Q: The target is a leucine-rich repeat domain-containing protein from Segatella copri.

Target sequence: MWCSSLKYIFIPKSVICLNGNPFFKWDGKLECLSPNFIYEDDVLFTKDKSKIFAFRDKNTTSYVIPDYVTSIGERAFYYCSALRSIVIPDSVTSIGKCAFQFCSSLRSLVIPDSVTNIGTLLIVALWQKLSFQIV

Starting minibinder: SNELERLENKEDEYVNKGVEGDPEKYIQLFYKELERAKGSPLSPEERAFQRRNLEIEMKVRKRGLEAQ

In silico complex, binder last:
């Protein structure tokens, strides 16, 4: 069973690592019990806050990624459809695959020269054919 | 998920091929893939945004290869 029908998920104490954003298709309530991560203001980070795994505030229209972040994870900003502006600081060296997938209000994206590793961006609108893929 | 996954794979393929040579060819091919997924032509604004994203991806991957 996938997590799509659950209203609440918690990350157990035993979890040490996450592969990408495992919550990217899920909009329920997340709680983190694991000391290996920080979940703060709807943002899931590594313990040292150097990596964003998931940005979960879907109503945010503008976000400045903090300058302690060095890595934006795979699908980290998935379906942030209200996001019109994002600032990526020069501390960031890596941007994961589809990090901004379905950021349909995003009209520009400035990638700093510090980025040396970038996955496919695939920033597409919620076209009718693609919207069936989300459900 | 099938159509979105297909687009993701095509973008990755065409960015890599554009880095290897003829980036304009693969930008145009990716426009066609996007139009197929959309079901209508891309607007000029959509084309410009997608081109910028593809060009950024190609630039970063090319720099990574040259640093090896």
């Amino acid at each position: 069973m996938w997590c799509s029908s659950l209203k609440y998920i918690f990350i157990p104490k035993s979890v040490i690592c996450l592969n990408g954003n495992p919550f990217f298709k899920w909009d329920g309530k997340l709680e983190c019990l694991s000391p290996n991560f920080i979940y703060e203001d709807d943002v899931l980070f590594t313990k040292d806050k150097s990596k964003i795994f998931a940005f979960r505030d879907k109503n945010t229209t503008s976000y400045v990624i903090p300058d302690y972040v060095t890595s934006i994870g795979e699908r980290a900003f998935y379906y942030c459809s209200a996001l019109r502006s994002i600032v990526i600081p020069d501390s960031v060296t890596s941007i994961g695959k589809c990090a901004f997938q379905f950021c349909s209000s995003l009209r520009s994206l400035v990638i700093p020269d510090s980025v040396t590793n970038i996955g496919t961006l695939l920033i597409v609108a919620l076209w009718q054919k693609l919207s069936f893929q989300i459900v | 998920s099938n159509e979105l996954e297909r687009l993701e794979n095509k973008e990755d393929e065409y960015v890599n091929k554009g880095v290897e040579g003829d980036p304009e060819k693969y930008i145009q091919l990716f426009y066609k893939e996007l139009e197929r997924a959309k079901g209508s032509p891309l607007s000029p604004e959509e084309r410009a945004f997608q081109r910028r994203n593809l060009e950024i991806e190609m630039k970063v991957r090319k720099r990574g290869l040259e640093a090896q």

All structures and outcomes here are computed predictions, and none has been measured.

Asp12Glu/Ala37Val would impair predicted recognition of the target. True?

A: Not true; recognition is predicted to improve. In the binder's first helix, Asp12 rests against target Thr120, whereas the longer Glu12 hydrogen-bonds to it. In the second helix, Val37 keeps alanine's contact with target Trp127 and also reaches Leu130, plausibly filling out a hydrophobic patch. Either could be responsible, and both are carried forward.

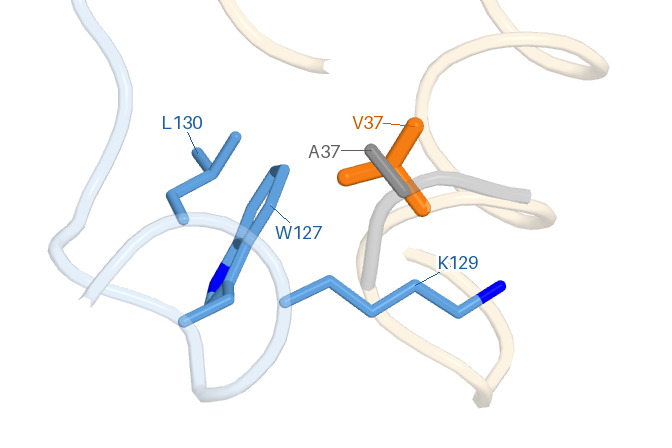
Ala37Val near target Trp127, Lys129 and Leu130, with the old side chain gray, the new one orange and target residues blue. These views use one predicted model apiece and draw its polar contacts as dashes; some don't hold up in repeat predictions, and the text doesn't count them.

Q: Is Phe49Trp/Asn53Leu expected to increase affinity for the target?

A: No; a large decrease is expected. In the binder's third helix, Phe49 lies against target Arg107, Ser108 and Ile123. The bulkier tryptophan trades Ile123 for Leu126, while binder position 53 moves from target Leu121 to Ile123. The whole binder shifts, suggesting that the new pair fits poorly.

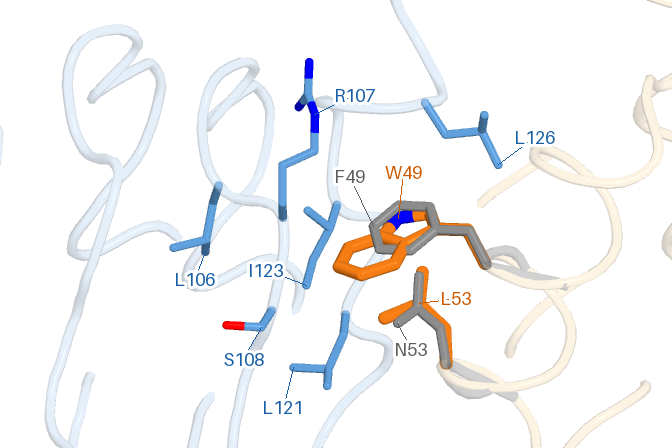
Phe49Trp/Asn53Leu near target Arg107, Leu121, Ile123 and Leu126, with the earlier binder superimposed on the new pose.

Q: Does the Glu12Arg/Val60Thr variant bind more tightly than the running best?

A: No; predicted binding is weaker. Arg12 only grazes target Thr120, losing the hydrogen bond. In the third helix, Thr60 still meets target Thr116 and Ile118 and trades Asn117 for Val115, but brings a hydroxyl to a partly hydrophobic site. Either could account for the loss.

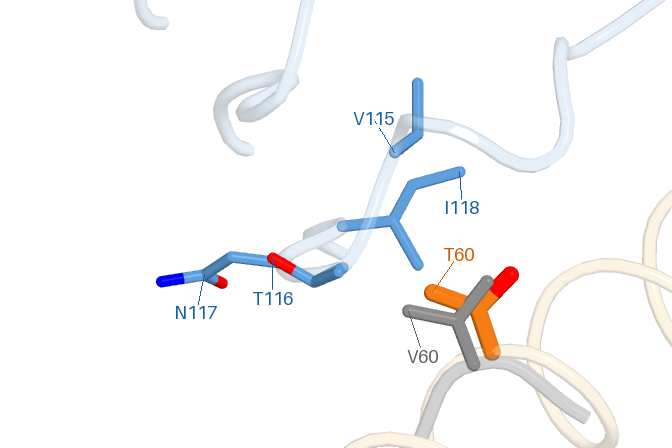
Val60Thr beside target Val115, Thr116, Asn117 and Ile118.

Q: Would swapping the running best for Phe49Met/Val60Gln improve our hit?

A: No, a large setback is predicted. No reliable bound arrangement emerges, so the new contacts are unknown. Giving up both the ring against target Ile123 and the compact valine against Ile118 may remove too much support from the third helix.

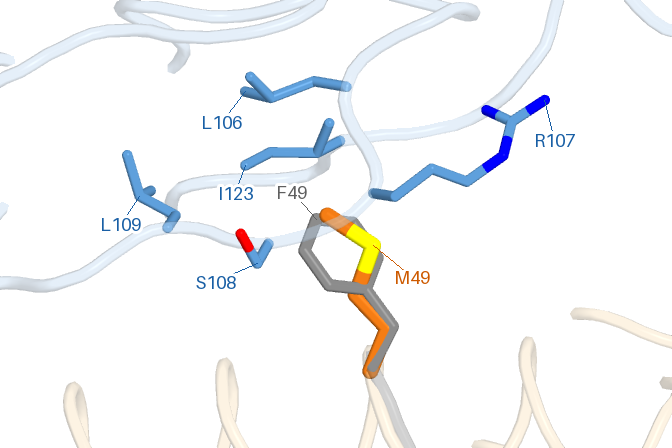
Phe49Met near target Arg107, Ser108 and Ile123, with the variant overlaid on the earlier pose.

Q: Would Asn16Lys/Tyr31Leu hurt the binder's grip on the target?

A: No, it is predicted to improve it, and both replacements stay. Neither position, in the first and second helices respectively, touches the target consistently before or after. Binder Phe30 gains contact with target Leu122 and binder Asn53 loses Leu121, but the contacts don't explain the gain.

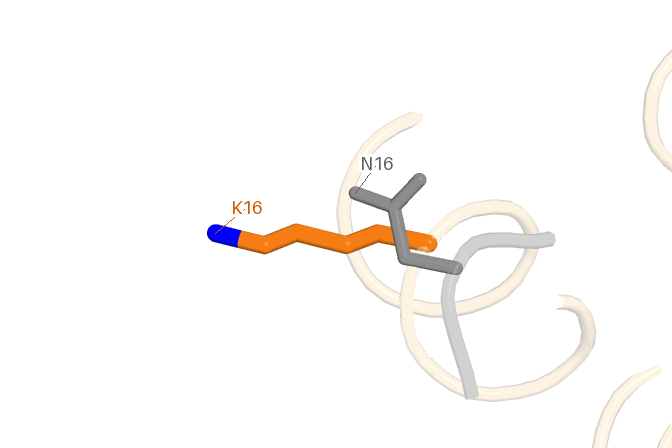
Asn16Lys, with no target residue near enough to draw.

Q: Does Phe49Asp/Gln50Trp help or hurt?

A: It hurts badly in the prediction. Asp49 holds none of the ring's contacts with target Leu106, Arg107, Ser108 and Ile123. Next door, Trp50 lies against target Leu122 and Ala125 but loses glutamine's hydrogen bond to the Ile123 backbone. The binder shifts, and a small charged group seems a poor substitute for a broad nonpolar ring.

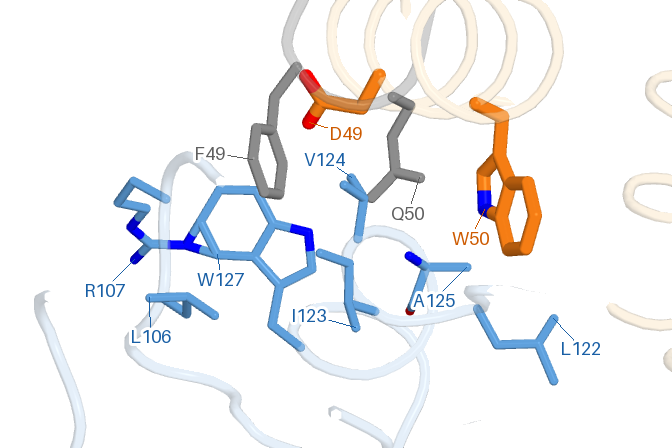
Phe49Asp/Gln50Trp near target Leu106, Arg107, Leu122, Ile123 and Ala125.

Q: Phe49Leu/Gly64Met would impair recognition. True?

A: True, recognition is predicted to suffer greatly. Leu49 keeps target Ser108 and Ile123 but misses Leu106 and Arg107. Further along the third helix, Gly64 skims target Thr116, and methionine merely skims Thr116 and Asn117. Hydrophobicity alone seems insufficient at position 49, though Met64 may share the blame.

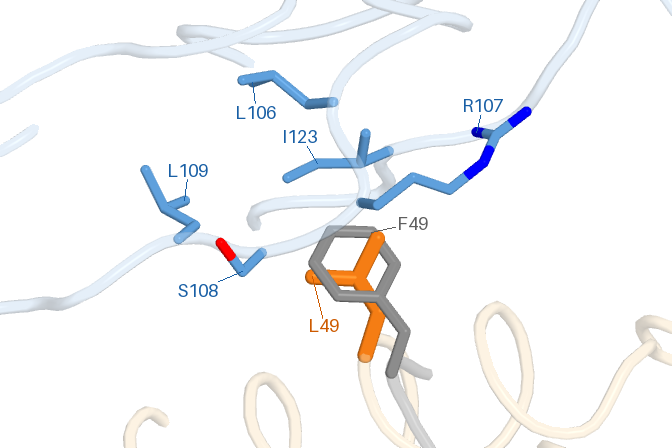
Phe49Leu beside target Leu106, Arg107, Ser108 and Ile123.

Q: Is Ser1Ala/Glu8Gln expected to raise affinity?

A: No; a decrease is expected. In the first helix, Glu8 forms a salt bridge with target Arg75 and a hydrogen bond with Gln101. Neutral glutamine loses both, while still touching Cys98 and Leu122. At the binder's tip, Ser1 had only brushed target Gln133 and Ala1 has no lasting contact, so the missing charge is the likelier cause.

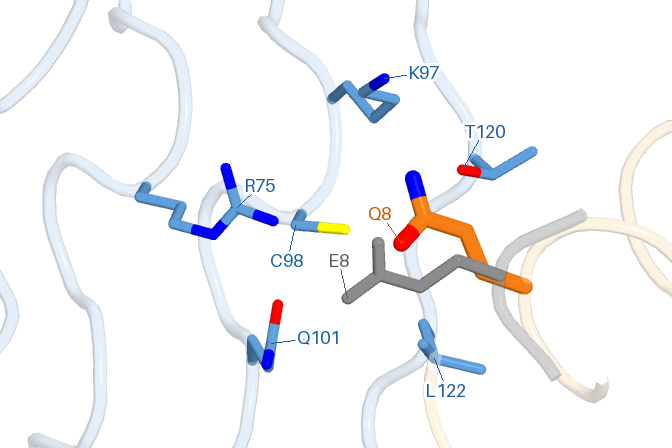
Glu8Gln near target Arg75, Cys98, Gln101 and Leu122.

Q: Does Glu8Asp/Glu12Met bind more tightly than the running best?

A: No; modelled binding is much weaker. Asp8 keeps the charge but is shorter, pairing with target Lys97 and hydrogen-bonding to Thr120 while losing Arg75, Cys98 and Gln101. Met12 only grazes target Lys97 and Thr120, where glutamate rested against Thr120. Reach may matter as well as charge, although both positions changed.

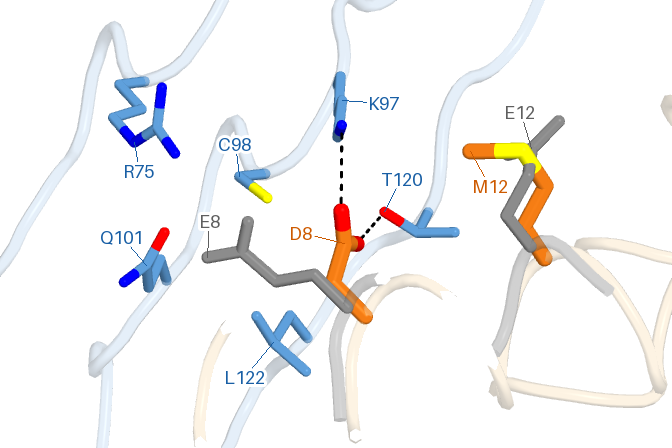
Glu8Asp/Glu12Met near target Arg75, Lys97, Gln101 and Thr120.

Q: Would switching to Glu8Ile/Phe49His improve our hit?

A: No, the prediction is a major setback. Ile8 touches target Cys98 and Leu122 but cannot bond with Arg75 or Gln101. The binder repositions, and His49 leaves the phenylalanine's site for target Lys129, Leu130 and Ser131. Its new hydrogen bonds there apparently fail to compensate.

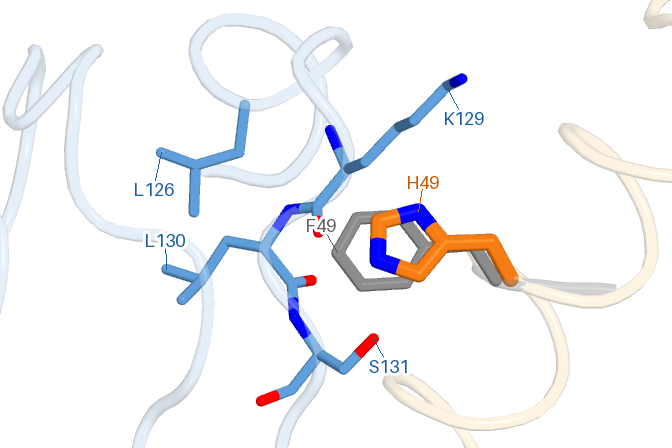
Phe49His near target Lys129, Leu130 and Ser131, with the earlier binder superimposed on the new pose.

Q: Would Glu11Trp/Glu57Tyr hurt the binder's grip?

A: Yes, it is predicted to weaken it severely, with no dependable pose. From the first and third helices, Glu11 and Glu57 both lie against target Thr120 and hydrogen-bond to the backbone of Leu122 and Leu121, respectively. Large rings may crowd this stretch and disrupt those bonds.

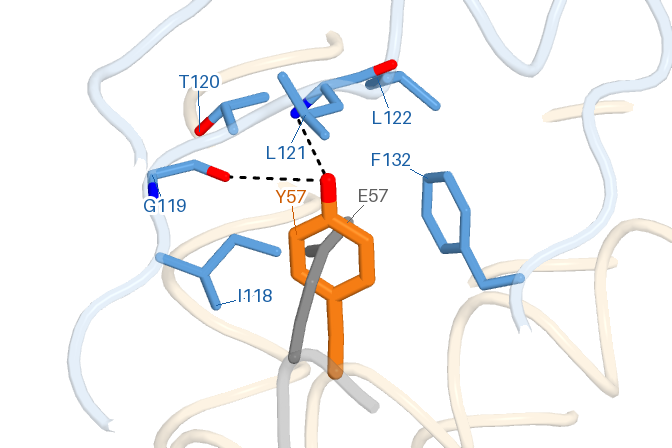
Glu57Tyr near target Thr120, Leu121 and Leu122.

Q: Does Glu11Gln/Glu20Lys help or hurt?

A: It helps in the prediction, and both are retained. Gln11 still lies against target Thr120 and Leu122, with its backbone hydrogen bond now going to Leu121 instead of Leu122. An amide can both donate and accept hydrogen bonds, and may be easier to bury than a charge. Position 20, also in the first helix, makes no stable contact either way, but an indirect contribution is possible.

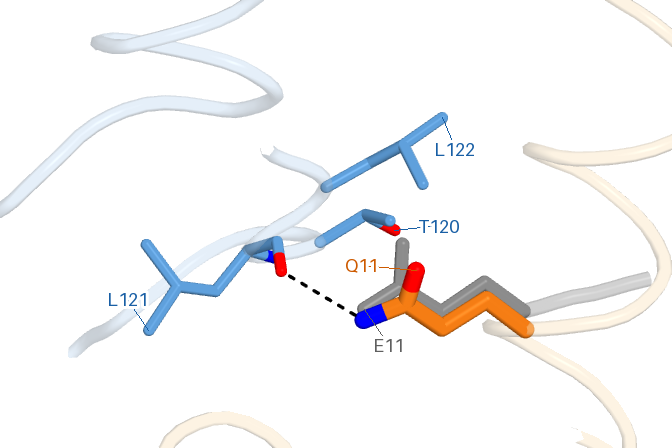
Glu11Gln beside target Thr120, Leu121 and Leu122.

Q: Arg36Lys/Phe49Met would impair recognition. True?

A: True, a large impairment is predicted. In the second helix, Arg36 sits near the similarly charged target Lys129, while Lys36 has no persistent contact. Any relief from repulsion seems outweighed as the binder shifts, with Met49 leaving the ring's site for target Ala125, Lys129, Leu130 and Ser131.

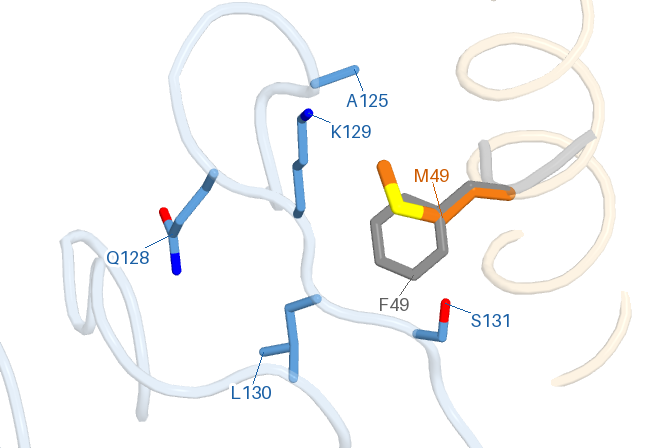
Phe49Met near target Ala125, Lys129, Leu130 and Ser131, with the earlier binder superimposed on the new pose.

Q: Is Phe30Met/Ala48Glu expected to increase affinity?

A: Yes, an increase is expected, and this becomes the running best. In the second helix, Met30 gives up phenylalanine's contact with target Leu122, while position 48 in the third has no regular contact before or after. Elsewhere, binder Glu8 regains Leu122, Leu4 makes a backbone hydrogen bond with target Gln133, and Arg63 settles against target Asp113. Any benefit therefore looks indirect.

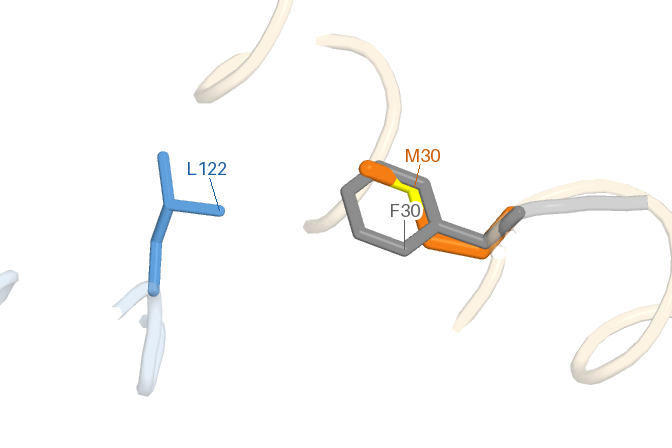
Phe30Met near target Leu122.

Q: Does Glu8Lys/Glu57Leu bind more tightly than the running best?

A: No; predicted binding is far weaker, and no convincing complex forms. Glu8 had been pairing with target Arg75 and Lys97, which would probably repel lysine. Leucine's side chain also cannot reproduce the hydrogen bond from binder Glu57 to the target Leu121 backbone.

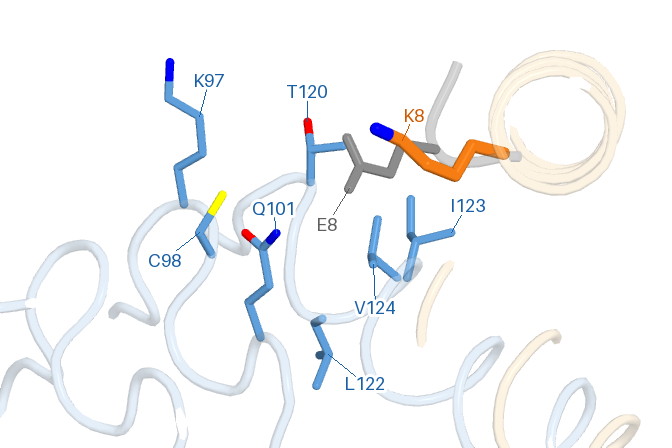
Glu8Lys near target Lys97, Cys98, Gln101 and Leu122.

Q: Would adopting Gln11Leu/Arg63Trp improve our hit?

A: No, a large setback is predicted. Leu11 stays against target Thr120 and Leu122 but drops the hydrogen bond to Leu121. Late in the third helix, Arg63 forms a salt bridge with target Asp113 and bonds to the backbones of Asp113 and Val115, whereas tryptophan finds no lasting partner. Losing that polar anchor plausibly accounts for much of the cost.

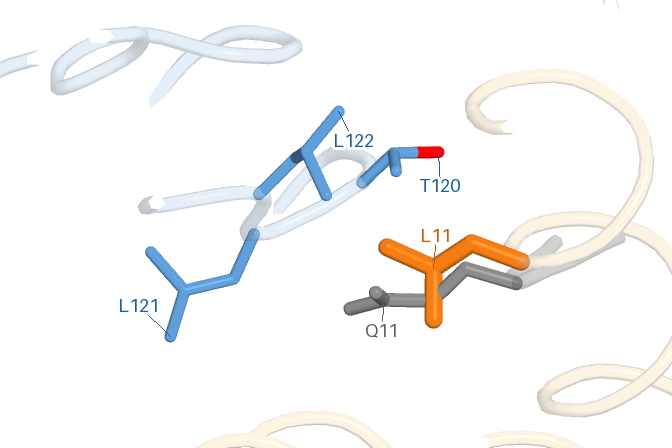
Gln11Leu beside target Thr120, Leu121 and Leu122.

Q: Would Glu8Tyr/Glu57Gln hurt the binder's grip?

A: Yes, modelled binding weakens sharply. Tyr8 lies against target Lys97, Cys98 and Thr120 but forfeits the salt bridges to Arg75 and Lys97. Gln57 keeps its contact and backbone bond with target Leu121, yet loses Thr120. Both acidic charges disappear together, so their costs cannot be separated here.

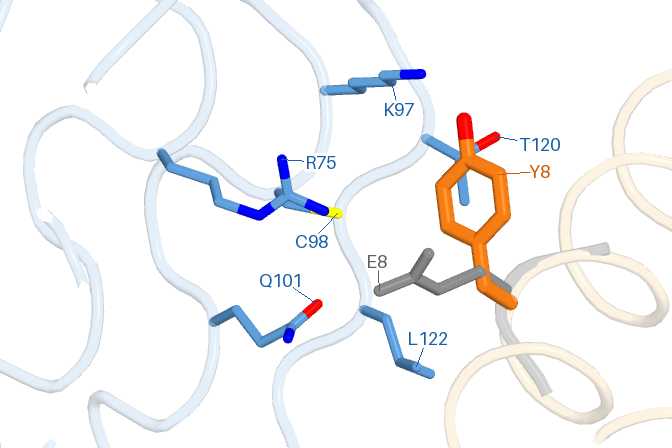
Glu8Tyr near target Arg75, Lys97, Cys98 and Thr120.

Q: Does Glu8Tyr/Gln11Met help or hurt?

A: It hurts in the prediction, though less than the previous variant. Tyr8 again loses its salt bridges, and Met11 touches target Thr120, Leu121 and Leu122 without glutamine's hydrogen bond. Since both variants share Tyr8, Glu57Gln appears costlier than Gln11Met in this setting.

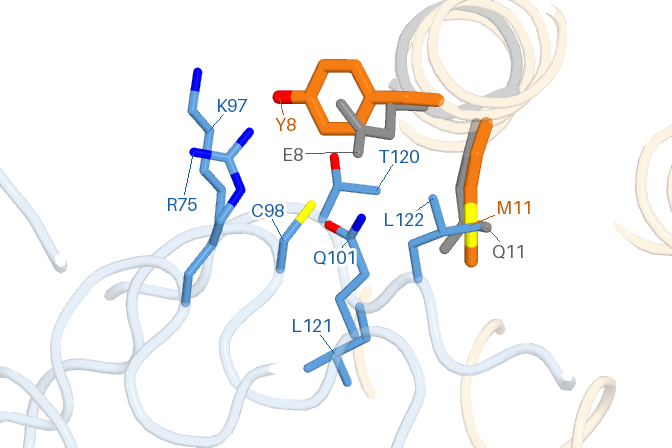
Glu8Tyr/Gln11Met near target Arg75, Lys97, Thr120, Leu121 and Leu122.

Q: Asn2His/Phe49Tyr would impair recognition. True?

A: True, predicted recognition falls steeply. Tyr49 hydrogen-bonds to the backbone of target Leu106 and keeps Arg107 and Ile123, but no longer rests against Leu106 or Ser108. Near the binder's tip, His2 loses asparagine's faint contact with target Gln133, and binder Glu3 and Leu4 lose their backbone bonds to it. Either the added hydroxyl or the loosened tip could be responsible.

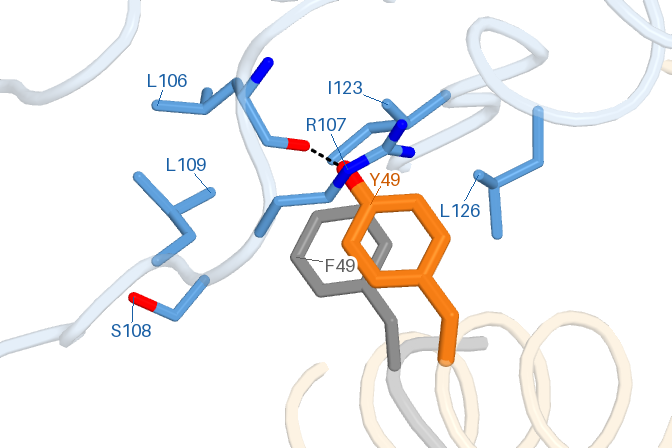
Phe49Tyr beside target Leu106, Arg107, Ser108 and Ile123.

Q: Which design is best overall?

A: The one carrying Glu11Gln/Asp12Glu/Asn16Lys/Glu20Lys/Phe30Met/Tyr31Leu/Ala37Val/Ala48Glu. It is predicted to bind far better than the start, with a confidently modelled interface.

Final sequence: SNELERLENKQEEYVKKGVKGDPEKYIQLMLKELERVKGSPLSPEEREFQRRNLEIEMKVRKRGLEAQ

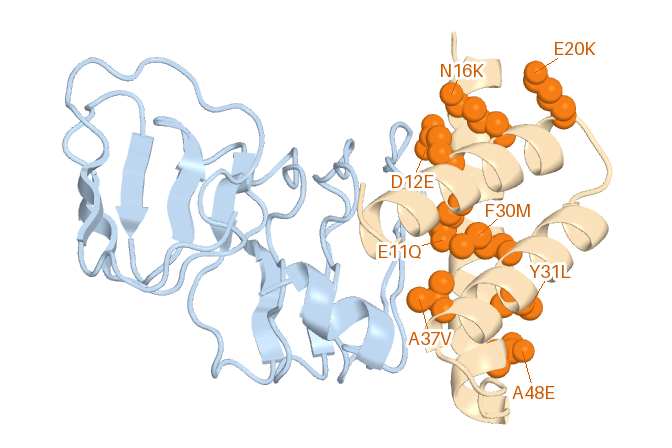
The final complex, with the target pale blue, the binder pale orange and side chains that differ from the start as orange spheres.

Q: What does this target want from a binder?

A: Replacements came in pairs, so individual preferences are inferences. In the binder's first helix, the predictions favor Glu8, with the charge and reach for target Arg75 and Lys97, and hydrogen-bonding Gln11 and Glu12 along target Thr120 to Leu122. Binder Glu3 and Leu4 hold target Gln133 through backbone bonds. In the second helix and following loop, Leu34, Val37, Lys38 and Leu42 supply nonpolar surface around target Trp127.

In the third helix, they favor Phe49 against target Leu106 to Ser108 and Ile123, Gln50 and Glu57 bonding to the target backbone, compact hydrophobic Val60 by target Ile118, and positively charged Arg63 at target Asp113.

The predictions argue against replacing binder Glu8, Phe49 or Glu57, even with close relatives, and against trading the polar bonds of positions 11 and 63 for hydrophobic bulk. They leave more room for change at binder positions 16, 20, 30, 31 and 48, which sit at or beyond the edge of the interface.